Mutating a minibinder against a Prochlorococcus DUF2555 protein

The starting design was a 79-residue minibinder that laid its first and third helices against a DUF2555 domain-containing protein from Prochlorococcus. All structures and outcomes here were computed, so the verdicts reflect predicted interfaces rather than measured affinities.

Target sequence: MKFISENQISAELVNSFDEEMTIELAKRLEEDNYNTPFDGLKDWHLLRALAINRPELTTNYIHLLDQEPFDEN

Starting binder: SNGSGNEESEKEIEKRAVKIMRKYVPKLERIAKLKKNGGDEKEIEKKIEEVADLVKKRLPDISREKIKETAEKYVDFLA

Backbone model:
Amino acid sequence: MKFISENQISAELVNSFDEEMTIELAKRLEEDNYNTPFDGLKDWHLLRALAINRPELTTNYIHLLDQEPFDEN
Amino acid sequence: SNGSGNEESEKEIEKRAVKIMRKYVPKLERIAKLKKNGGDEKEIEKKIEEVADLVKKRLPDISREKIKETAEKYVDFLA
């Protein structure tokens, strides 16, 4: 059975989000006052997952995701 | 507070590297999946080195060793 760890963002977590939770998430990302870089990365990946699966929640917070053109080369 | 000490400077370096690595999330996710599925350790290291090379181009002031170390942490974070 596949194990959902605290490092992985589940569909269950994404579907549980509401507007208030999204505001708090965006506030933490905007303040960028995390104890470790990876604590911020967890929130960043959560916002990214919300933008993909729950775009109605994230319309005003897209600027917090890096929107640079993909540069794989 | 300003991150001018050795410990604070390392956290700021890691933060800079992570922000660049977010551009390569699809590659990092594939590596994390390979690692989670018990993939060959030498193949995993080679793929991490490839990402580190891409990141190094954007962060010439940060040692390649530190970039590789940070990429390994990111892969573990995703796995």

On binder helix 1, V18, R22 and V25 ran along target F38, L41, W44 and H45. Salt bridges flanked them, from binder K15 and K19 to target D32 and from binder E29 to target R48. From helix 3, binder K73, Y74 and F77 gathered around target F38, with Y74 also hydrogen bonding to target H45. Each design was made from, and compared with, the best one so far, called the parent sequence.

The first mutation, V25I, enlarged a valine resting against target W44 and H45. Predicted affinity fell. The isoleucine touched the same two residues, so the contacts do not explain the loss, though there may have been little room for an extra methyl group.

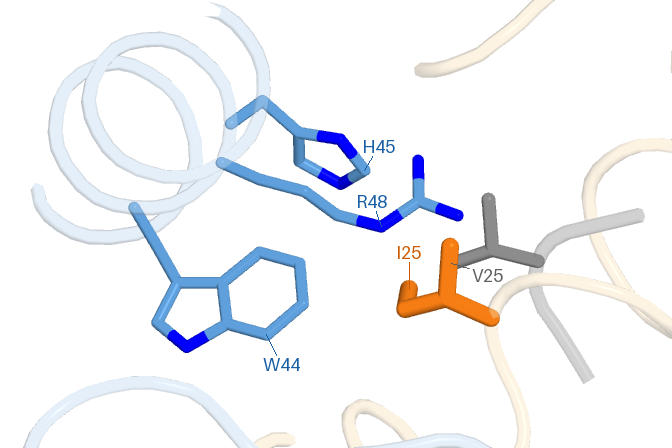
V25I beside target W44, H45 and R48, with the old side chain in gray, the new one in orange and target residues in blue. The close-ups each come from a single predicted structure, whose polar contacts are dashed; the text follows the consensus of the predictions, so the two can differ.

E29K reversed the charge of the glutamate paired with target R48. It was predicted to be neutral and was not kept. The lysine sat near the like charge of R48 but bridged to target E6, while binder F77 gained target S5 and E6, and both Y74 and F77 left target F38. Gains and losses may have cancelled.

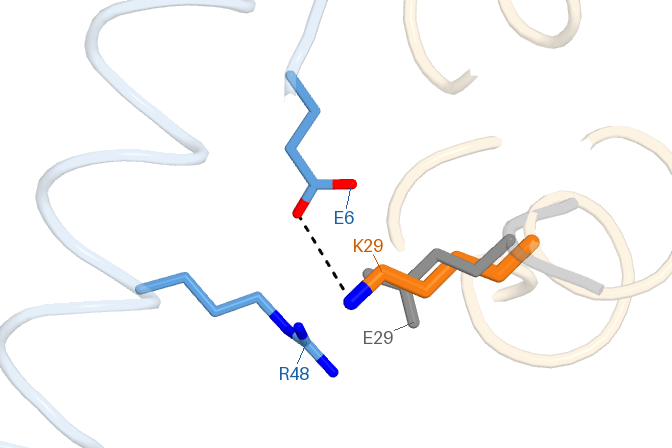
E29K with target E6 and R48.

E14F and Y24L came together on helix 1, where E14 grazed target P37 and F38 and Y24 had no regular partner. By the model, this design was less likely to bind. It could not be placed reliably on the target, and neither mutation can be singled out.

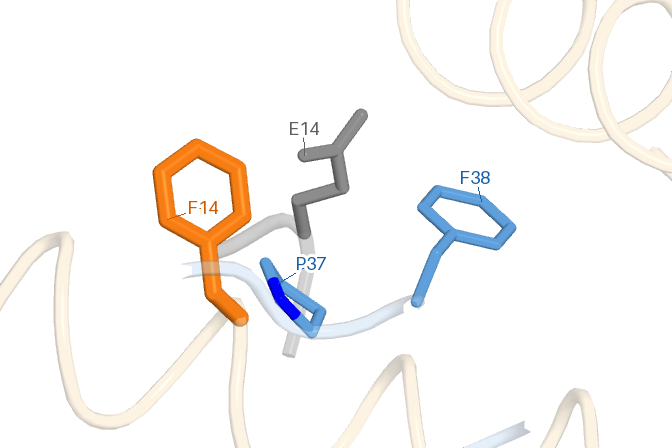
E14F laid onto the parent's pose, near target P37 and F38.

K27L replaced a helix 1 lysine that only brushed target E72. Predicted affinity held steady, and the parent sequence stayed. The leucine found no lasting partner, suggesting that a hydrophobic group had little to offer there; binder Y74 also lost touch with target F38.

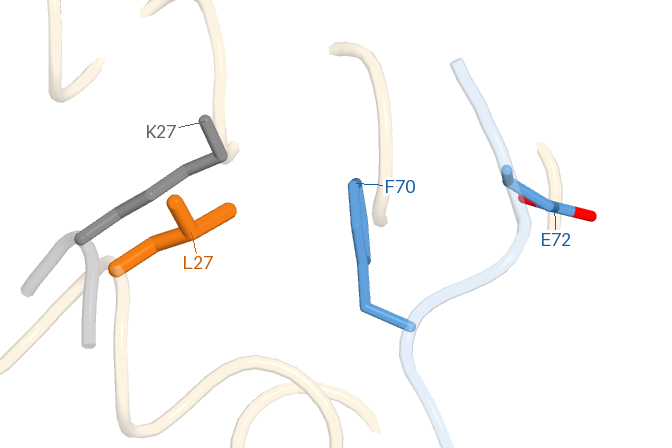
K27L near target F70 and E72.

The next design combined Y24I, away from the interface, with K73Y, at a lysine leaning on target F38. The pair was predicted to be strongly deleterious, and no dependable pose emerged. A rigid ring might crowd F38, or losing Y24 might disturb the binder itself, since both designs that replaced it fared worse.

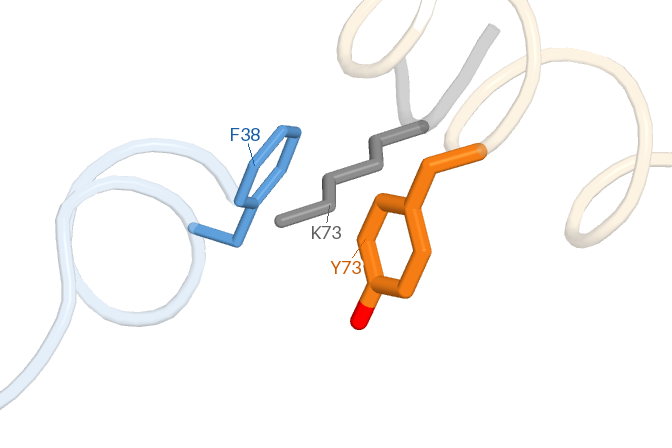
K73Y overlaid on the parent's pose, beside target F38.

K11E flipped a charge early in helix 1, in glancing contact with target N35 and P37. The mutation was predicted to be neutral and was left behind. Glutamate skimmed the same residues, so the sign of the charge seemed unimportant there.

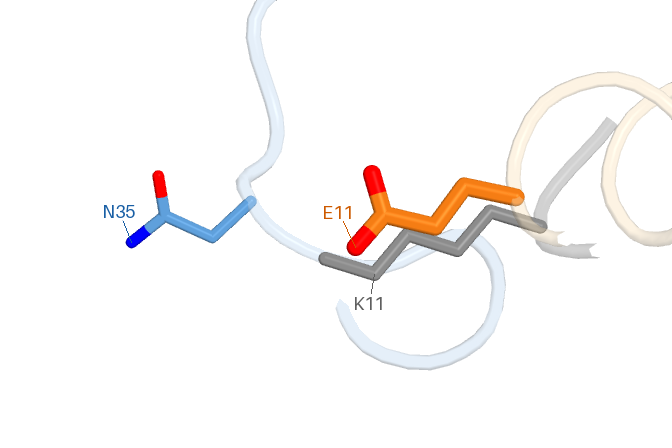
K11E next to target N35.

V18L lengthened a helix 1 side chain lying against target F38 and L41. Predicted affinity rose sharply, and this became the parent sequence. The leucine met target P37 and F38, while binder Y74 gave up its F38 contact. Leucine branches farther from the backbone than valine, and that reach probably fitted the two nonpolar rings more snugly.

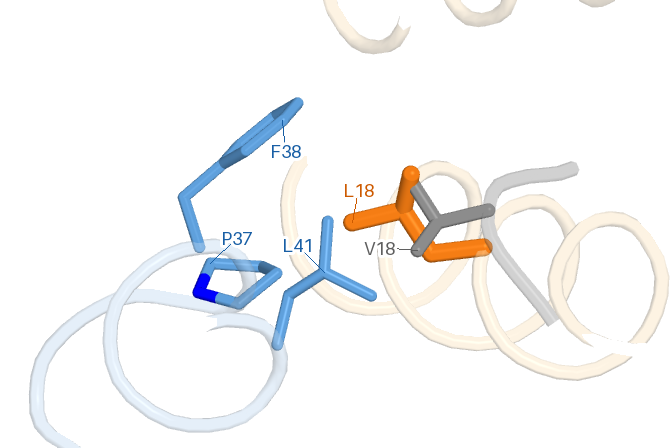
V18L among target P37, F38 and L41.

E14A, R22Q, K73E and F77L were then made together. In the new parent sequence, E14 touched target P37 and F38, while R22 lay across target L41 and W44 and formed a salt bridge with D66. Binder K73 met target F38, and F77 covered target F38, L41 and K42. The set was predicted to destabilize the complex severely, leaving no trustworthy pose. Shrinking several contact residues while removing a charge pair was a plausible cause, though their shares are unknown.

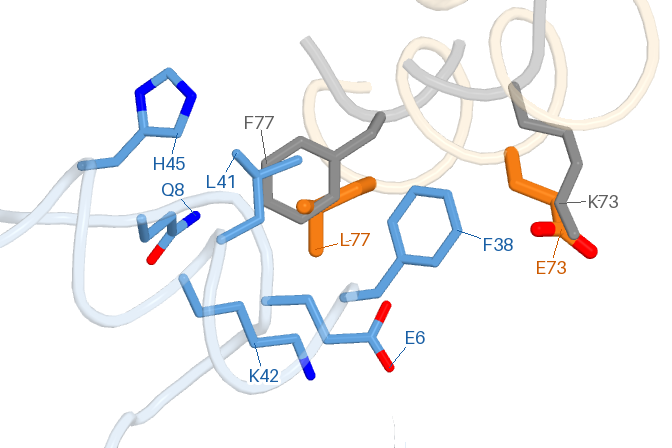
F77L and K73E with target residues including F38, L41, K42 and H45.

R22W changed only the arginine that spanned target L41, W44 and D66. Predicted affinity fell steeply. Tryptophan still reached L41 and W44 but lost D66 altogether. Arginine probably suited this spot because its aliphatic stem could cover hydrophobic surface while its charged tip paired with the aspartate.

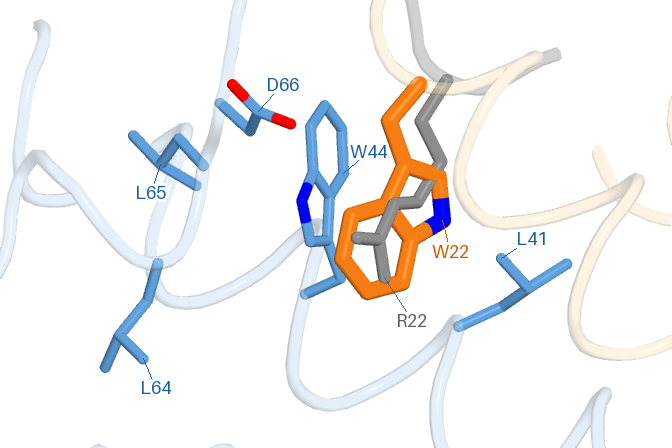
R22W with target L41, W44, L64, L65 and D66.

Y74F removed the hydroxyl from the helix 3 tyrosine that contacted target L41 and hydrogen bonded to H45. The model made this design far less likely to bind. Phenylalanine retained only L41, and binder V25 also lost target H45. With just one oxygen removed, the hydrogen bond was the likeliest missing piece, perhaps because it held the histidine in place.

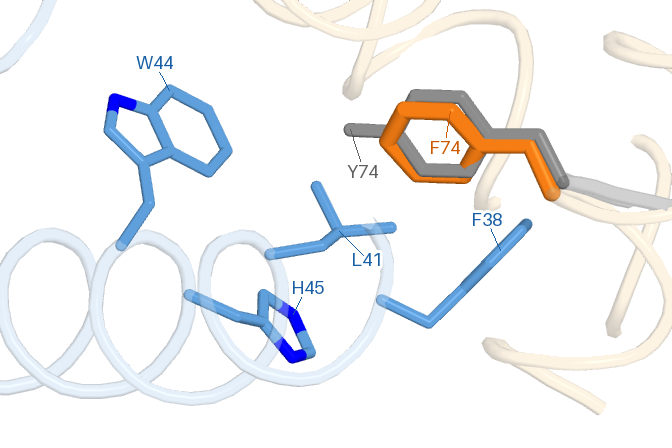
Y74F amid target F38, L41, W44 and H45.

K23N and L78H altered two rim positions: K23 on helix 1 skirted target D66, E68 and P69, and L78 on helix 3 just reached target H45. Together they were predicted to be highly deleterious. N23 remained marginal, while H78 pressed against target H45 and hydrogen bonded to it. These contacts do not account for the drop, a reminder that an added hydrogen bond need not improve a design.

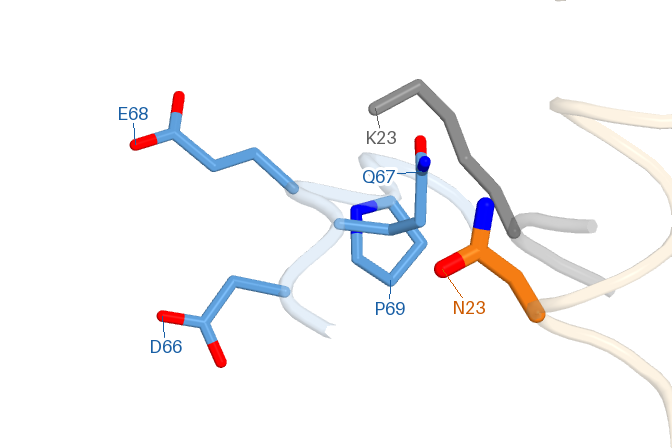
K23N alongside target D66, Q67, E68 and P69.

R22M, K23Y, V25D and P26L rewrote a stretch of helix 1. R22 had bridged to target D66, V25 had rested on target W44, H45 and R48, and K23 and P26 had made only faint contacts. Predicted affinity fell a long way. M22 lost target D66, Y23 met target Q67 and E68, and L26 had no steady partner. D25 left target W44, bridged to R48 and hydrogen bonded to H45, while binder Y74 lost its own bond to that histidine. The new polar contacts apparently could not replace the two interactions also lost with R22W and Y74F.

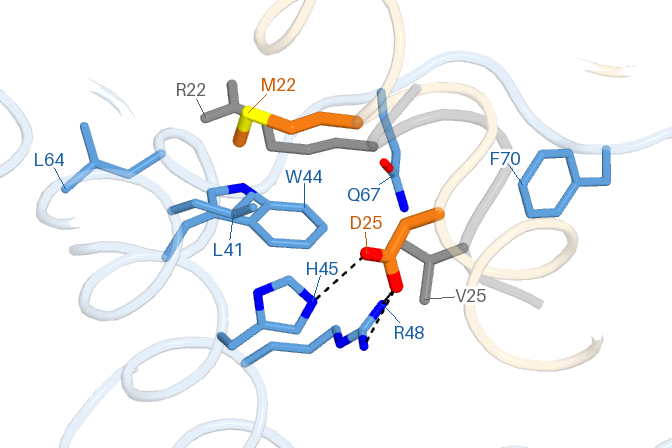
R22M and V25D with target residues including L41, W44, H45 and R48.

K11Y was paired with K73R. In the parent sequence, K11 hydrogen bonded to the backbone of target N35, and K73 lay on target F38. The pair was predicted to stabilize the complex, and both were carried forward. Y11 bonded to the backbone of target Y34 and spread along the loop from Y34 to P37; R73 kept target F38, and binder K19 lost its bridge to target D32. The tyrosine's broad coverage looked the likelier source of the gain, but neither mutation was tested alone.

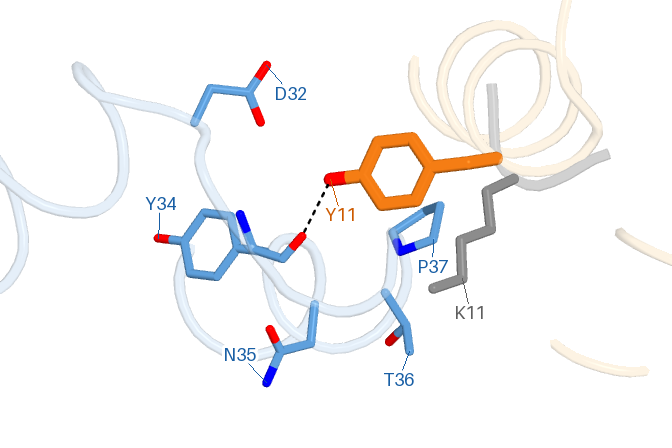
K11Y with target D32 and the loop from Y34 to P37.

E29K and Y74F were next combined, changing the partners of target R48 and H45, respectively. Predicted affinity fell. F74 again kept only target L41, while K29 hydrogen bonded to target H45 close to the positive R48, and several other contacts shifted. The earlier single mutations point to Y74F as the main liability, which the lysine's new bond may have partly offset.

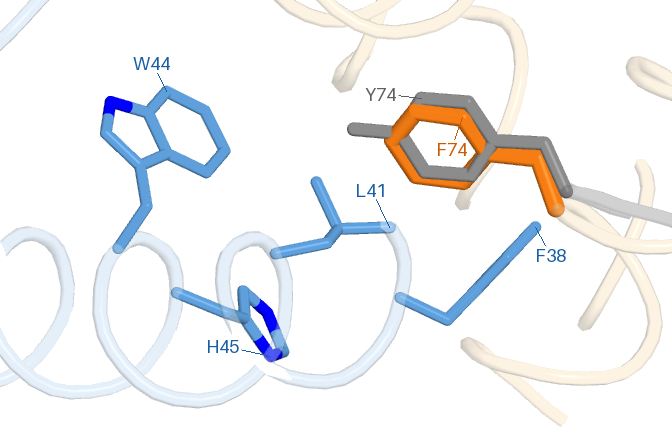
Y74F facing target F38, L41, W44 and H45.

Another design carried K23L, P26L, K27R and D40S. By then K23 touched target F70 and K27 touched target D71, whereas P26 and the binder loop residue D40 had no consistent contact. The combination was predicted to be beneficial and became the parent sequence. L23 settled against target D66, L26 against target P69, and R27 formed a salt bridge with target D71; S40 stayed clear. Binder K19 regained target D32, and V25 traded target H45 for R48. A better fit to this acidic target loop probably helped, though no single mutation can take the credit.

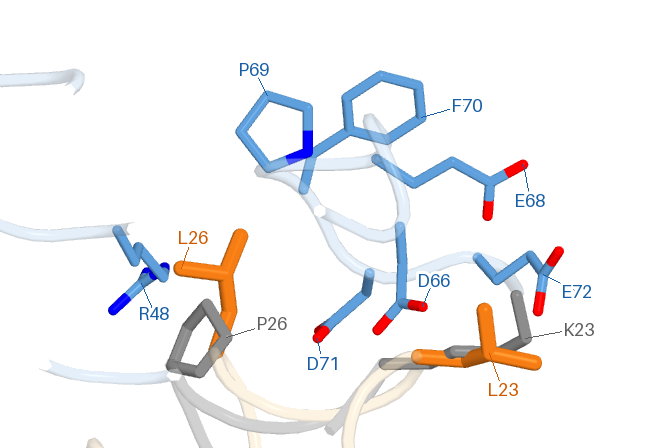
K23L and P26L near target R48, D66 and E68 through E72.

K57R swapped one basic residue for another on helix 2, out of steady contact with the target. Predicted affinity was essentially unchanged, so it was not adopted. The arginine likewise engaged nothing on the target.

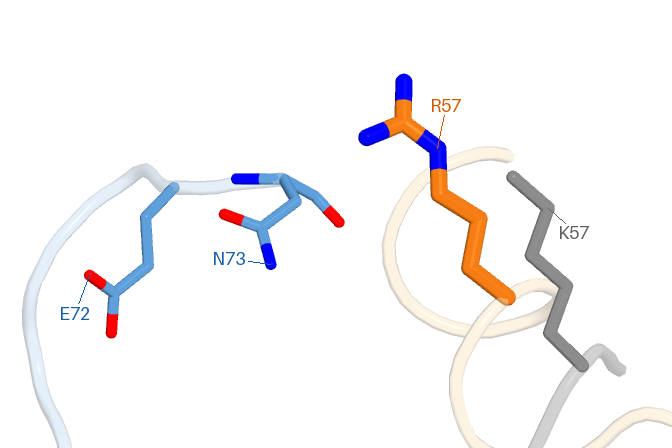
K57R with target E72 and N73.

S9R, in a binder loop, and K47R, on helix 2, changed two positions outside the interface. By the model, the design was about as likely to bind as the parent sequence, which was retained. Neither arginine found a target partner, although binder R22 lay less closely against target D66.

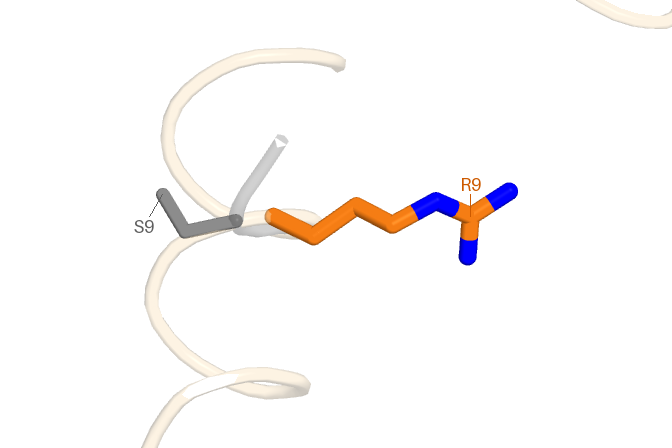
S9R, with no target residue near enough to draw.

G5L added a side chain in the binder's N-terminal loop, where glycine had no regular target contact. It was predicted to be neutral and was set aside. The leucine presumably lay too far from the target to matter.

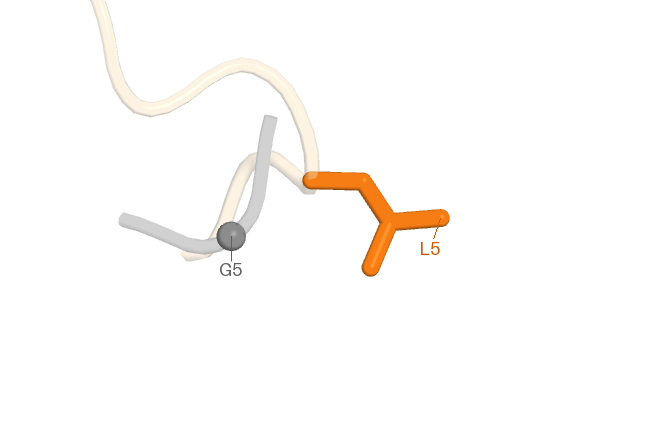
G5L with the old binder laid onto the new pose and no target residue in range.

Y11W, L18K, V25N and L54R were introduced at once. Y11 had lined target Y34, T36 and P37, L18 had covered target P37 and F38, V25 had met target W44 and R48, and L54 on helix 2 lay outside the interface. These mutations were predicted to destabilize the complex greatly, and the model settled on no reliable arrangement. Polar side chains at hydrophobic positions 18 and 25 were reasonable suspects, but the other two changes could have contributed.

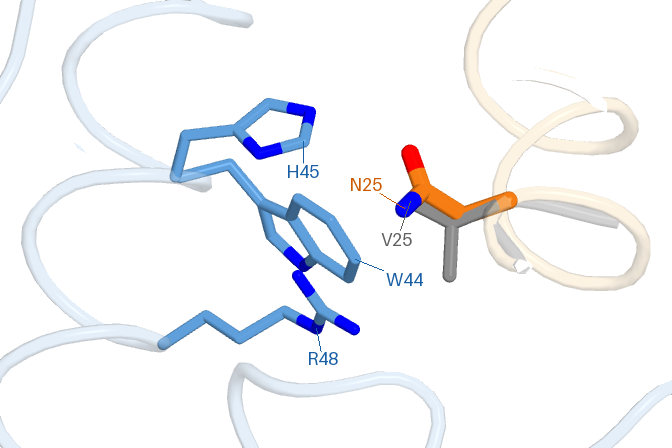
V25N superimposed on the parent's pose, by target W44, H45 and R48.

The best design overall carried K11Y, V18L, K23L, P26L, K27R, D40S and K73R. Its interface was confidently modelled, and its predicted affinity was far above that of the start.

Final binder: SNGSGNEESEYEIEKRALKIMRLYVLRLERIAKLKKNGGSEKEIEKKIEEVADLVKKRLPDISREKIKETAERYVDFLA

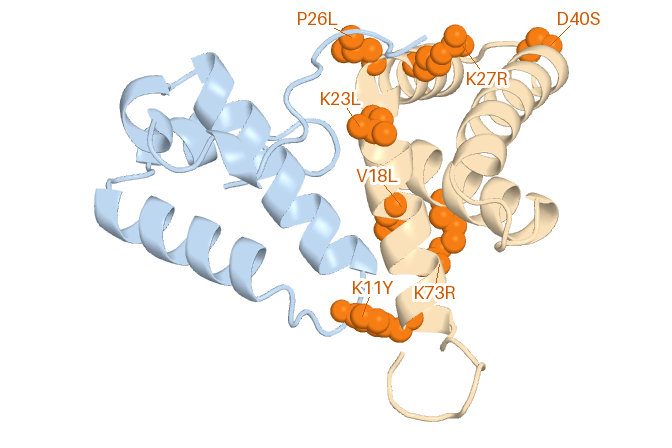
The final complex, with the target in pale blue, the binder in pale orange and side chains that differ from the start as orange spheres.

For this target, the predictions favored a hydrophobic center with well-placed polar groups. That meant leucine at binder position 18 against target P37 and F38, arginine at 22 crossing target L41 and W44 to reach D66, and tyrosine at 74 hydrogen bonding to target H45. Valine was preferred to isoleucine at 25. Binder F77 and a long basic residue at 73 completed the cover over target F38, although neither position was tested alone.

Around that center, the favored design had tyrosine at 11 along the target's Y34 to P37 loop, lysines at 15 and 19 facing target D32, and leucines at 23 and 26 with arginine at 27 along the target's D66 to D71 loop. The predictions argued against losing the charge at 22 or the hydroxyl at 74 and, less directly, against polar residues at 18 and 25 or replacing binder Y24. Mutations confined to positions away from the interface brought no predicted gain.